The binder covered a long, largely helical surface of the target, where exposed leucines lay among charged side chains, with a short loop alongside. The target was an MntA family adenylyltransferase, the antitoxin of a type VII toxin-antitoxin system from Fusobacteriaceae.

Target sequence: MDEIILKSIIECLKDFECKVIYIFGSYAIGKVNEESDIDIAFLSDKKIEKYDIFIKAQEISSKVNREIDLIDLKDSTTVFQNQVVRNGVVILDKEPIEREKFEIVVLKKYMELNELRKELLDDYSENLEEFIRSRRN

The starting design was an 80-residue minibinder: PPSPEDEAAFRELAEIFARQGGGGPMTELFEFLMRMYRALDDPEDRRIMREAMEAMLDGDVERLRALLRELKRRLEEAAQ

Backbone model:
């Protein structure tokens, strides 16, 4: 990954007081060319409004000349968090113990959600959908 | 029929999932919950299902299970 680009991202995000910054998506997995979009996710204790995230993404995009997707992990779905935790590259980590705790919680939540998915969609179980349909007769 | 507020809340949840969760095995679960929501007529049952979808998005599986159990109880009582 381009060291100048990573430094610019970290510098631009200083006012968000990020504890952790991830790069994910195609840029993180090495499918990088000069036109690749950069997907960025961050953790901060600061409450950051969606408008401010949008404006920041445009600021970073302007500096690195690439399209930027910028996501607050505290305001994202567990499925998305799981993708970032599993596939992302950490480029800033001011709180390693807190990051590891966050990642463990995300992986556990995703595992539990996947178990419930299997239970509800299992052919051997009576699911709520079938129950509702059967009562209509 | 669902109120305009119910439809707006449902659409918002679907948009969040499409941006931040689509394309994997959790799509099957989300679509299952959507089908349940659309099959329900009672406003309170719809509220319970909407909250279940929110719990899914947050990964709050204990709450999701509790909401689905409550919905099943309500449907069983309505059948008596």
């Amino acid at each position: 990954m381009d060291e100048i680009i990573l430094k610019s991202i970290i510098e631009c995000l200083k006012d968000f007081e990020c504890k952790v910054i991830y790069i994910f998506g195609s840029y993180a997995i090495g499918k990088v060319n000069e036109e690749s979009d950069i997907d960025i996710a961050f953790l901060s204790d600061k409450k950051i409004e969606k408008y401010d995230i949008f404006i920041k993404a445009q600021e970073i995009s302007s500096k690195v000349n690439r399209e930027i997707d910028l996501i607050d992990l505290k305001d994202s779905t567990t499925v998305f968090q799981n993708q970032v935790v599993r596939n992302g590259v950490v480029i800033l980590d001011k709180e390693p113990i807190e990051r590891e705790k966050f990642e463990i919680v995300v992986l556990k939540k995703y595992m539990e959600l996947n178990e419930l998915r299997k239970e509800l969609l299992d052919d051997y179980s009576e699911n709520l959908e079938e129950f509702i349909r059967s009562r209509r007769n | 029929p669902p109120s305009p507020e119910d439809e707006a809340a449902f659409r918002e949840l679907a948009e969040i999932f499409a941006r931040q969760g689509g394309g994997g095995p959790m799509t099957e679960l989300f679509e299952f919950l959507m089908r349940m929501y659309r099959a329900l007529d009672d406003p309170e049952d719809r509220r319970i299902m909407r909250e279940a979808m929110e719990a899914m998005l947050d990964g709050d599986v204990e709450r999701l299970r509790a909401l689905l159990r409550e919905l099943k109880r309500r449907l069983e009582e309505a059948a008596q």

Every structure and binding outcome here came from computation, and none was measured. The binder's second and fourth helices lay along the target's Leu113, Leu116 and Leu120, while binder Gln20 and residues 57 to 59 made hydrogen bonds around target Thr77 and Thr78. Each variant was built on the best design so far, called the reference, and compared with it. Mutated residues always belonged to the binder, and the residues they touched to the target.

The first variant had arginine in place of Phe32, arginine in place of Lys72 and leucine in place of Glu76. Phe32, on the second helix, had rested against Leu120, Leu121 and Glu129; on the fourth, Lys72 had touched Leu128 and Glu76 had grazed Phe131. It was predicted to bind more weakly. Arg72 kept its contact and Leu76 settled on Phe131, but Arg32 held only Leu121, adding a hydrogen bond to its backbone. Losing the ring's cover over the leucines probably outweighed these gains.

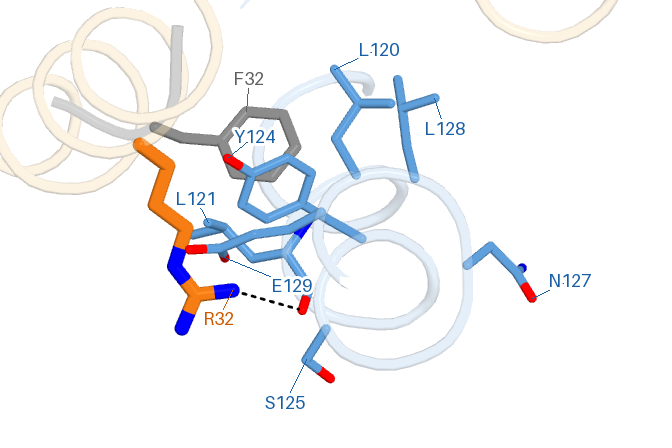
Arginine in place of Phe32 near target Leu120, Leu121 and Glu129, with the old side chain gray, the new one orange and target residues blue. Only one of the repeated predictions is pictured each time, with dashes for its possible hydrogen bonds; only those that persist from model to model count as bonds in the text.

Next came isoleucine in place of Met26, asparagine in place of Val61 and glutamate in place of Arg65. Met26, on the second helix, had nestled among Val79, Tyr110, Leu113, Asn114 and Arg117. On the fourth, Val61 had touched Glu112, Leu113 and Leu116, and Arg65 had formed a salt bridge with Glu119. Computed binding went down sharply, and the binder could not be placed reliably. Branching at 26, polarity at 61 and a like charge facing Glu119 were all plausible causes.

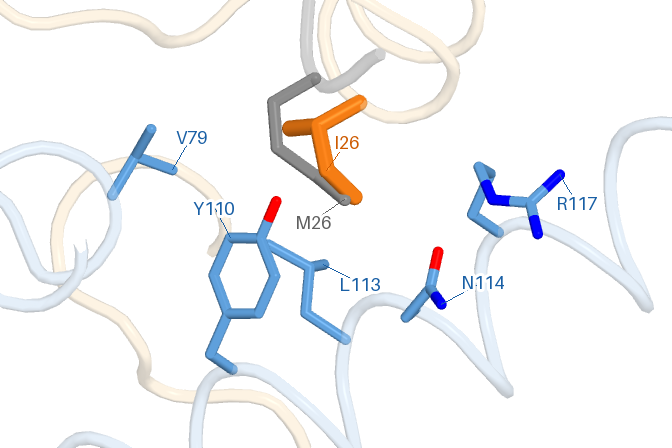
Isoleucine in place of Met26, among target Val79, Tyr110 and Leu113.

Phenylalanine in place of Met26 altered the same niche, together with isoleucine in place of Met49 and tryptophan in place of Leu71, two residues without a consistent target contact. The set was predicted to be very harmful. No dependable complex emerged, perhaps because a rigid ring could not follow the path of the flexible methionine.

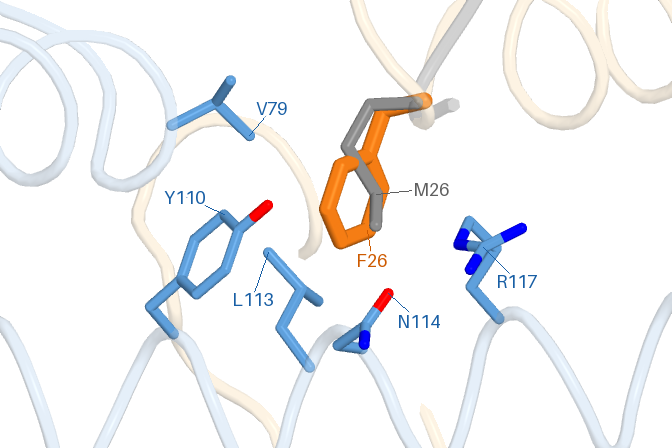
Phenylalanine in place of Met26, with target Tyr110, Leu113 and Asn114.

Another variant carried aspartate in place of Gly21, isoleucine in place of Val61 and methionine in place of Leu64. The loop glycine had only brushed Val79, while both fourth-helix residues had leaned on Leu116. These mutations were expected to reduce affinity. Asp21 met Val79 and Met64 stayed on Leu116, but Ile61 lost that leucine. Binder Gln20 and Leu57 also lost backbone hydrogen bonds, suggesting that the binder had shifted.

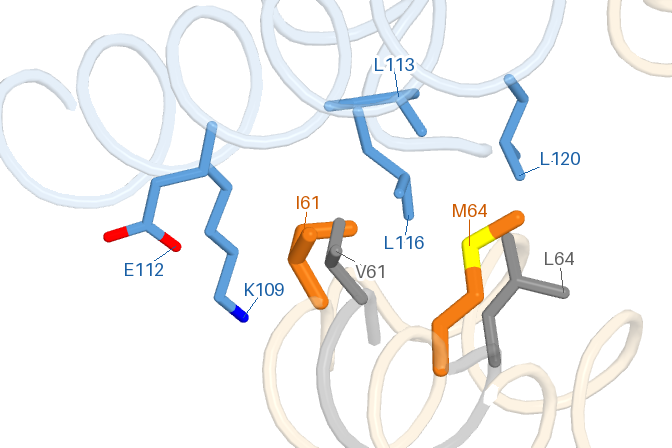
Isoleucine in place of Val61 and methionine in place of Leu64, by target Glu112, Leu113 and Leu116.

The fourth helix then received arginine in place of Leu64, phenylalanine in place of Leu71 and methionine in place of Leu75. Leu64 had covered Leu116, Leu71 had lacked a regular partner, and Leu75 had touched Phe131, Ile132 and Arg135. The variant was far inferior by the score, and its docking was uncertain. A charge set against the nonpolar Leu116 may have contributed.

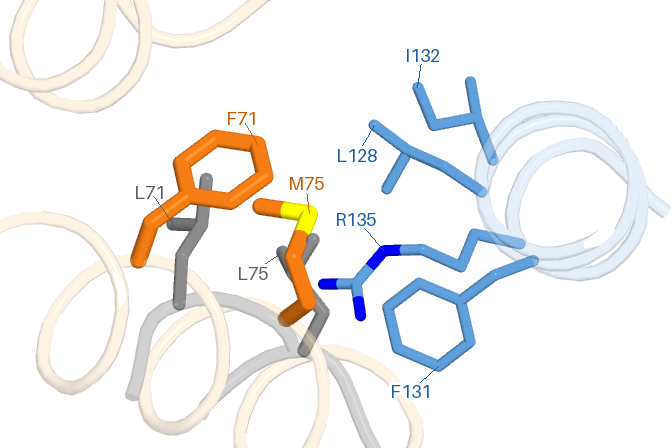
Methionine in place of Leu75 and phenylalanine in place of Leu71, near target Phe131, Ile132 and Arg135.

Aspartate in place of Pro25 was combined with glutamate in place of Asp58 and isoleucine in place of Leu75. Pro25 had lain against Arg117, and the backbones of Asp58 and Leu75 had bonded to Thr78 and Arg135, respectively. Computed binding went down. Asp25 made a backbone hydrogen bond to Arg117 and Glu58 preserved the one to Thr78, but Ile75 retained only Phe131. Branching nearer the backbone may have cost it Ile132 and Arg135.

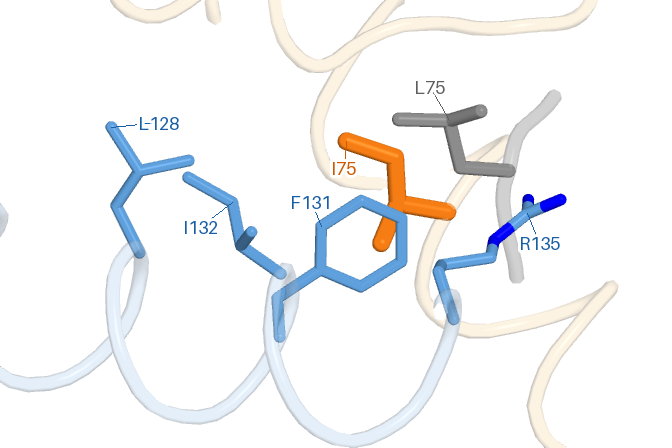
Isoleucine in place of Leu75, with target Phe131, Ile132 and Arg135.

On the second helix, one variant put tryptophan in place of Met26, tyrosine in place of Leu29 and tyrosine in place of Met36. Met26 and Leu29 had shared Leu113 and Arg117, and Met36 had reached Leu128 and Ile132. It was predicted to bind much more weakly, with no trustworthy arrangement of the chains. Three bulky rings probably overfilled this face.

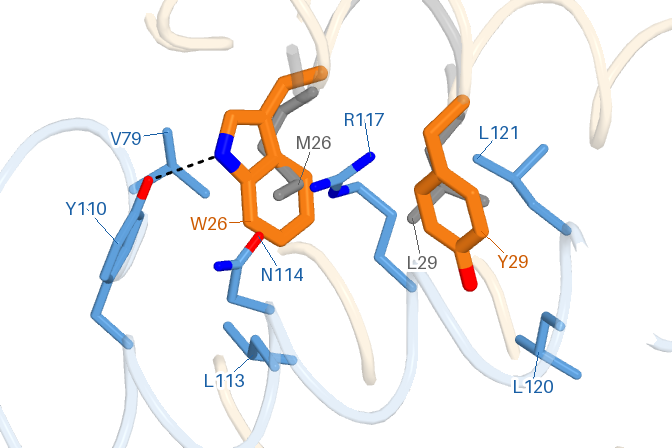
Tryptophan in place of Met26 and tyrosine in place of Leu29, near target Tyr110, Leu113 and Arg117.

Arginine in place of Glu28 came with methionine in place of Phe32 and alanine in place of Leu57. Glu28 had formed a salt bridge with Arg117, Phe32 had covered Leu120 and Leu121, and Leu57, on the third helix, had rested on Thr77. The combination was expected to reduce affinity greatly, and the binder's position was unresolved. Repulsion from Arg117 and thinner packing could each have contributed.

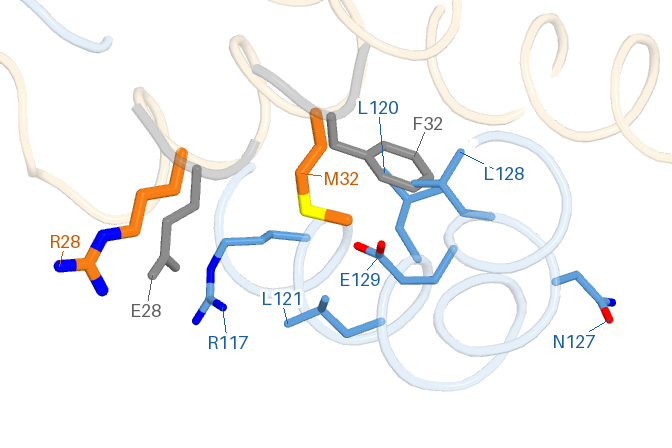
Methionine in place of Phe32 and arginine in place of Glu28, by target Arg117, Leu120 and Leu121.

Aspartate in place of Pro25 returned, now with phenylalanine in place of Leu29 and lysine in place of Arg35. Pro25 and Leu29 had both touched Arg117, while Arg35 had paired with Glu129. Computed binding went down steeply, leaving no reliable contacts to inspect. Crowding by the ring at 29 was a reasonable suspect, though it was not tested alone.

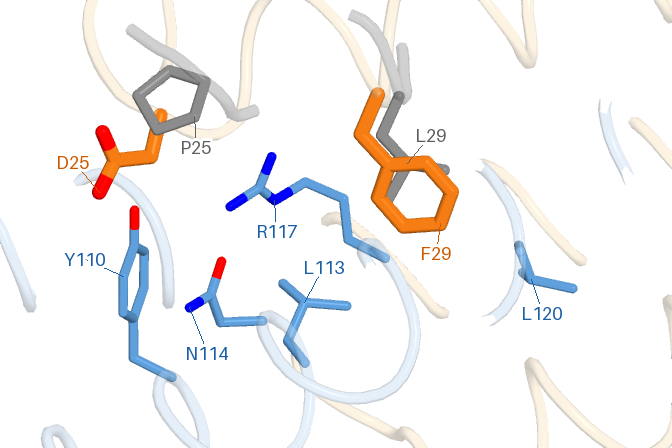
Phenylalanine in place of Leu29 and aspartate in place of Pro25, near target Leu113 and Arg117.

Leucine in place of Gly21 accompanied proline in place of Met26 and alanine in place of Leu75. Gly21 had skimmed Val79, Met26 had filled the niche by Tyr110, and Leu75 had covered Phe131 and Ile132. The variant was far inferior by the score and found no convincing placement. Shorter side chains at 26 and 75 probably left gaps at both ends of the interface.

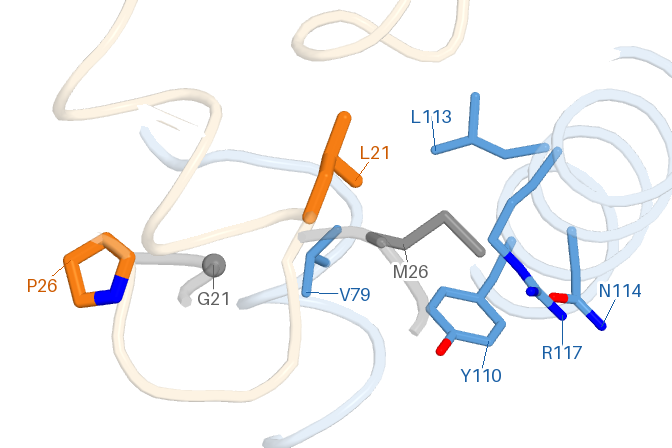
Proline in place of Met26 and leucine in place of Gly21, laid onto the reference's pose beside target Val79, Tyr110 and Leu113.

The next variant had tyrosine in place of Phe32, glutamate in place of Leu57 and phenylalanine in place of Leu68. Phe32 and Leu68 had met Leu120 from different helices, and Leu57 had touched Thr77. These mutations were predicted to be strongly harmful, and the complex was poorly defined. Burying a hydroxyl or carboxylate may have been costly, as may the extra bulk at 68.

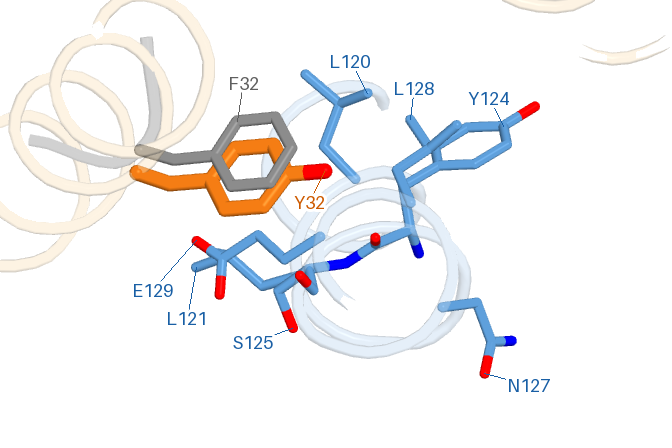
Tyrosine in place of Phe32, near target Leu120, Leu121 and Tyr124.

Methionine in place of Gly21 was joined by tyrosine in place of Asp58 and glutamine in place of Gly59. Gly21 had grazed Val79, and the other two, where the third helix ended, had bonded to Thr78 through their backbones. Computed binding went down heavily. Yet Met21 met Val79, Tyr58 touched Thr77, and Gln59 reached Lys109, Tyr110 and Leu113. Binder Gln20 lost its backbone hydrogen bonds to Thr77 and Phe80, so the added bulk may have displaced its loop.

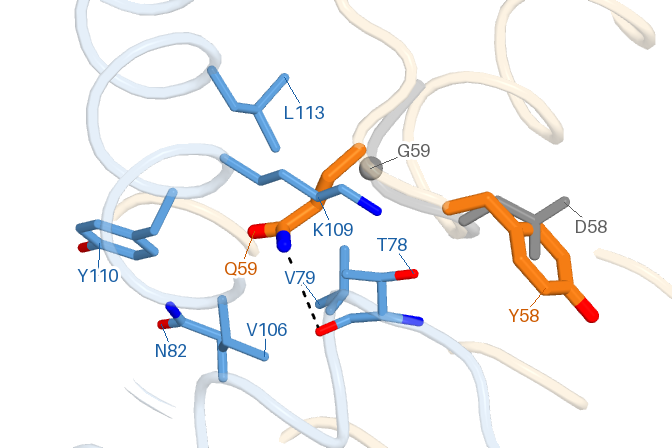
Glutamine in place of Gly59 and tyrosine in place of Asp58, by target Thr78, Val79 and Lys109.

Another variant put isoleucine in place of Met36, tryptophan in place of Asp41 and phenylalanine in place of Leu57. Met36 had touched Leu128 and Ile132, the loop residue Asp41 had lacked a regular partner, and Leu57 had rested on Thr77. It was predicted to bind more tightly and became the reference. Ile36 kept both contacts, Trp41 reached Arg136, and Phe57 stayed on Thr77 while adding a backbone hydrogen bond to Thr78. The backbone of binder Asp58 also bonded to Lys109, though Leu29 and Met56 lost Leu113. A firmer seat around Thr78 may have helped, but no mutation was isolated.

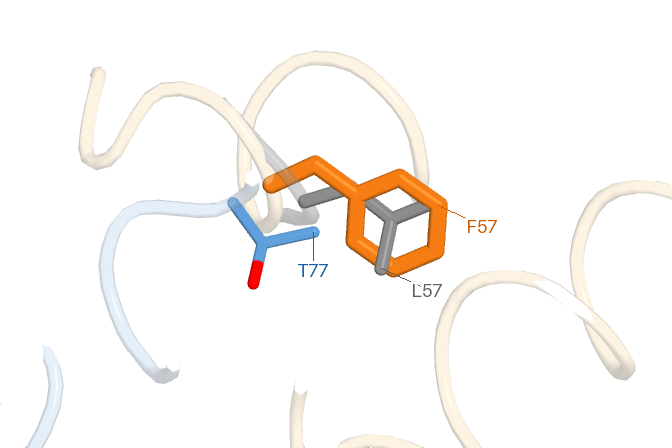
Phenylalanine in place of Leu57, beside target Thr77.

The fourth helix next took lysine in place of Leu64, glycine in place of Leu68 and lysine in place of Glu76. The leucines had faced Leu116 and Leu120, and Glu76 had brushed Phe131. The set was expected to reduce affinity severely, and docking became unreliable. It probably stripped nonpolar cover from the target's leucines, and glycine may have loosened the helix.

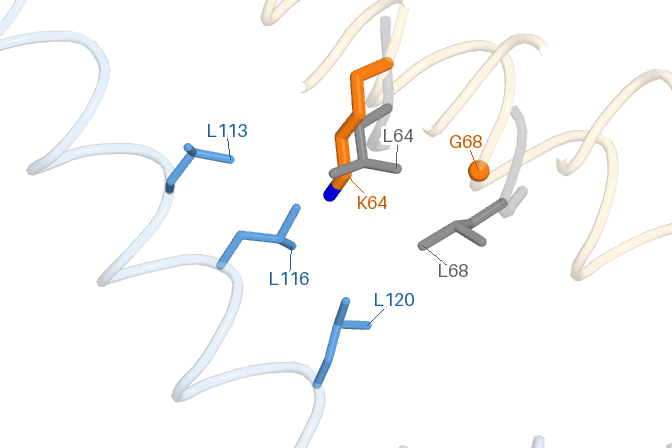
Lysine in place of Leu64 and glycine in place of Leu68, laid onto the reference's pose near target Leu116 and Leu120.

Leucine in place of Phe10 and arginine in place of Glu15 came with histidine in place of Glu28. The two first-helix residues had made no lasting target contact, whereas Glu28 had paired with Arg117 and touched Leu121. Computed binding went up, and all three were carried into the reference. Leu10 and Arg15 still lacked partners, and His28 gave up the salt bridge, merely grazing Leu121. Binder Arg35 gained Tyr124 and Met56 regained Leu113. The mutated residues' own contacts did not explain the gain.

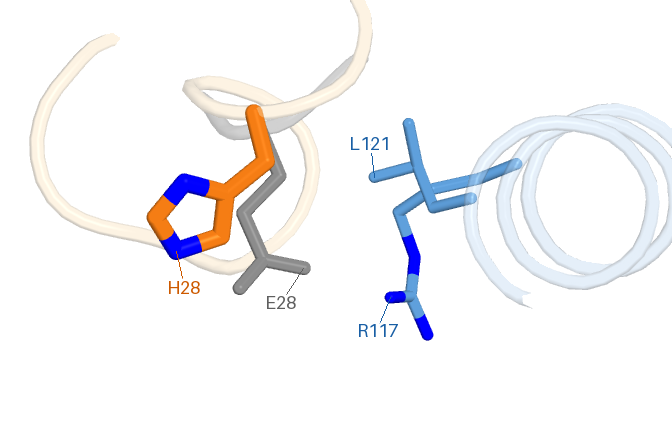
Histidine in place of Glu28, near target Arg117 and Leu121.

Then came arginine in place of Gln20, serine in place of Phe32 and methionine in place of Arg35. Gln20 had hydrogen-bonded to Thr77 and Phe80; by now Phe32 lay among Leu120, Leu121, Tyr124, Asn127 and Leu128, and Arg35 bonded to Tyr124. The variant was predicted to bind far more weakly, without a credible complex. Disturbing two well-connected anchors at once was the likely cause.

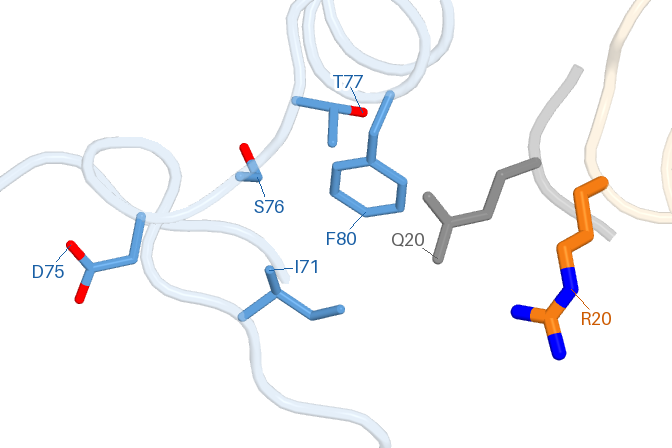
Arginine in place of Gln20, by target Ser76, Thr77 and Phe80.

Alanine in place of Pro25 was tried with lysine in place of Ala39 and phenylalanine in place of Lys72. Pro25 had touched Arg117 and Ala39 had met Ile132, while Lys72 had paired with Glu130 and leaned on Phe131. These mutations were predicted to be very harmful, leaving the binding mode in doubt. Crowding at Ile132 and removal of the salt bridge were possible reasons.

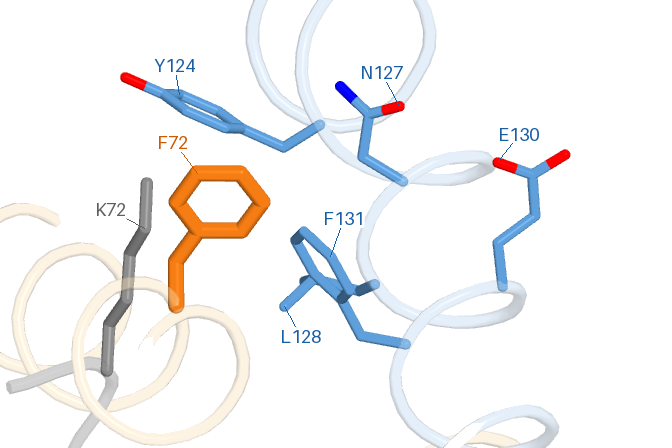
Phenylalanine in place of Lys72, near target Glu130 and Phe131.

Methionine in place of Arg35 reappeared, with proline in place of Asp58 and alanine in place of Val61. Arg35 had bonded to Tyr124, the Asp58 backbone to Thr78 and Lys109, and Val61 had touched Glu112, Leu113 and Leu116. By the score, the variant was greatly inferior. Met35 touched only Glu129, Pro58 lost Lys109, and Ala61 lost Leu116. Binder Phe32 also left Tyr124 and Asn127, suggesting widespread loosening.

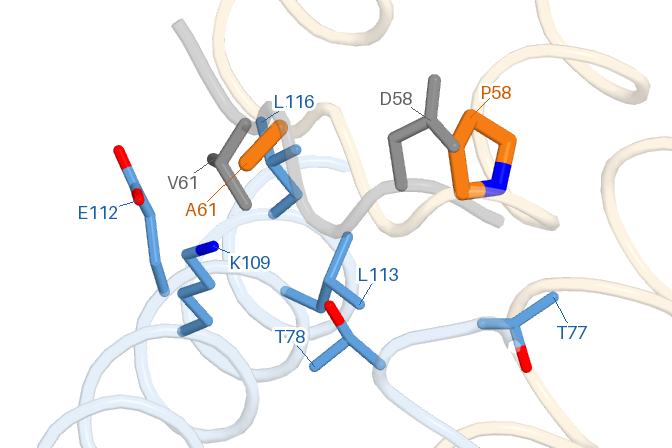
Alanine in place of Val61 and proline in place of Asp58, by target Thr78, Lys109 and Leu116.

Methionine in place of Leu29 was combined with alanine in place of Val61 and tyrosine in place of Lys72. Leu29 and Val61 had shared Leu113, and Lys72 had paired with Glu130. The variant was predicted to bind more weakly. Met29 added Leu116, but Ala61 kept only Glu112, Tyr72 kept only Phe131, and binder Arg35 lost its bond to Tyr124. The lost packing and salt bridge probably outweighed methionine's longer reach.

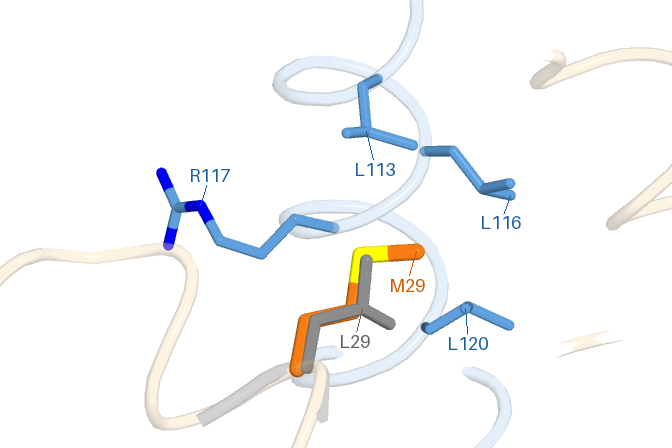
Methionine in place of Leu29, near target Leu113, Leu116 and Arg117.

The best design overall carried Leu10, Arg15, His28, Ile36, Trp41 and Phe57. It was predicted to bind far more tightly than the start, with a confidently modelled interface.

Final sequence: PPSPEDEAALRELARIFARQGGGGPMTHLFEFLMRIYRALWDPEDRRIMREAMEAMFDGDVERLRALLRELKRRLEEAAQ

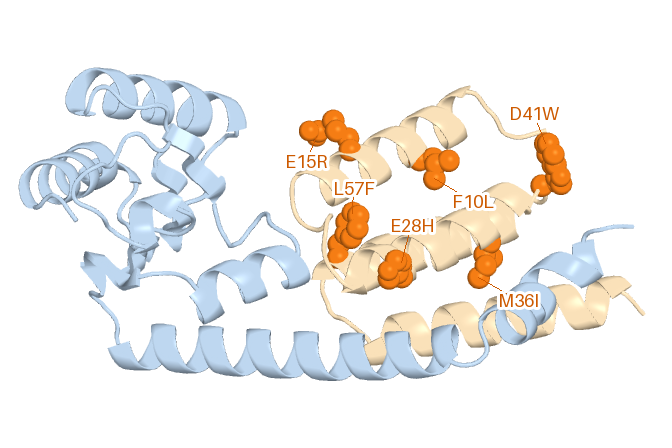
The final complex, with the target pale blue, the binder pale orange and side chains that differ from the start as orange spheres.

Because mutations always came in groups, preferences at single positions remained inferences. Around target Thr77 and Thr78, the predictions favored hydrogen bonds from binder Gln20 and the backbone of residues 57 to 59, with phenylalanine at 57 and glycines at 21 and 59. Along the target's leucines, they favored flexible Met26, aliphatic Leu29, Val61 and Leu64, and aromatic Phe32. Binder Ile36, Leu68, Leu71 and Leu75 gathered around target Phe131, while Arg35, Arg65 and Lys72 supplied polar partners for target Tyr124, Glu119 and Glu130. The predictions went against variants with rings at 26 or 29, charges at 32 or 64, shortened nonpolar anchors, or bulk in place of those loop glycines.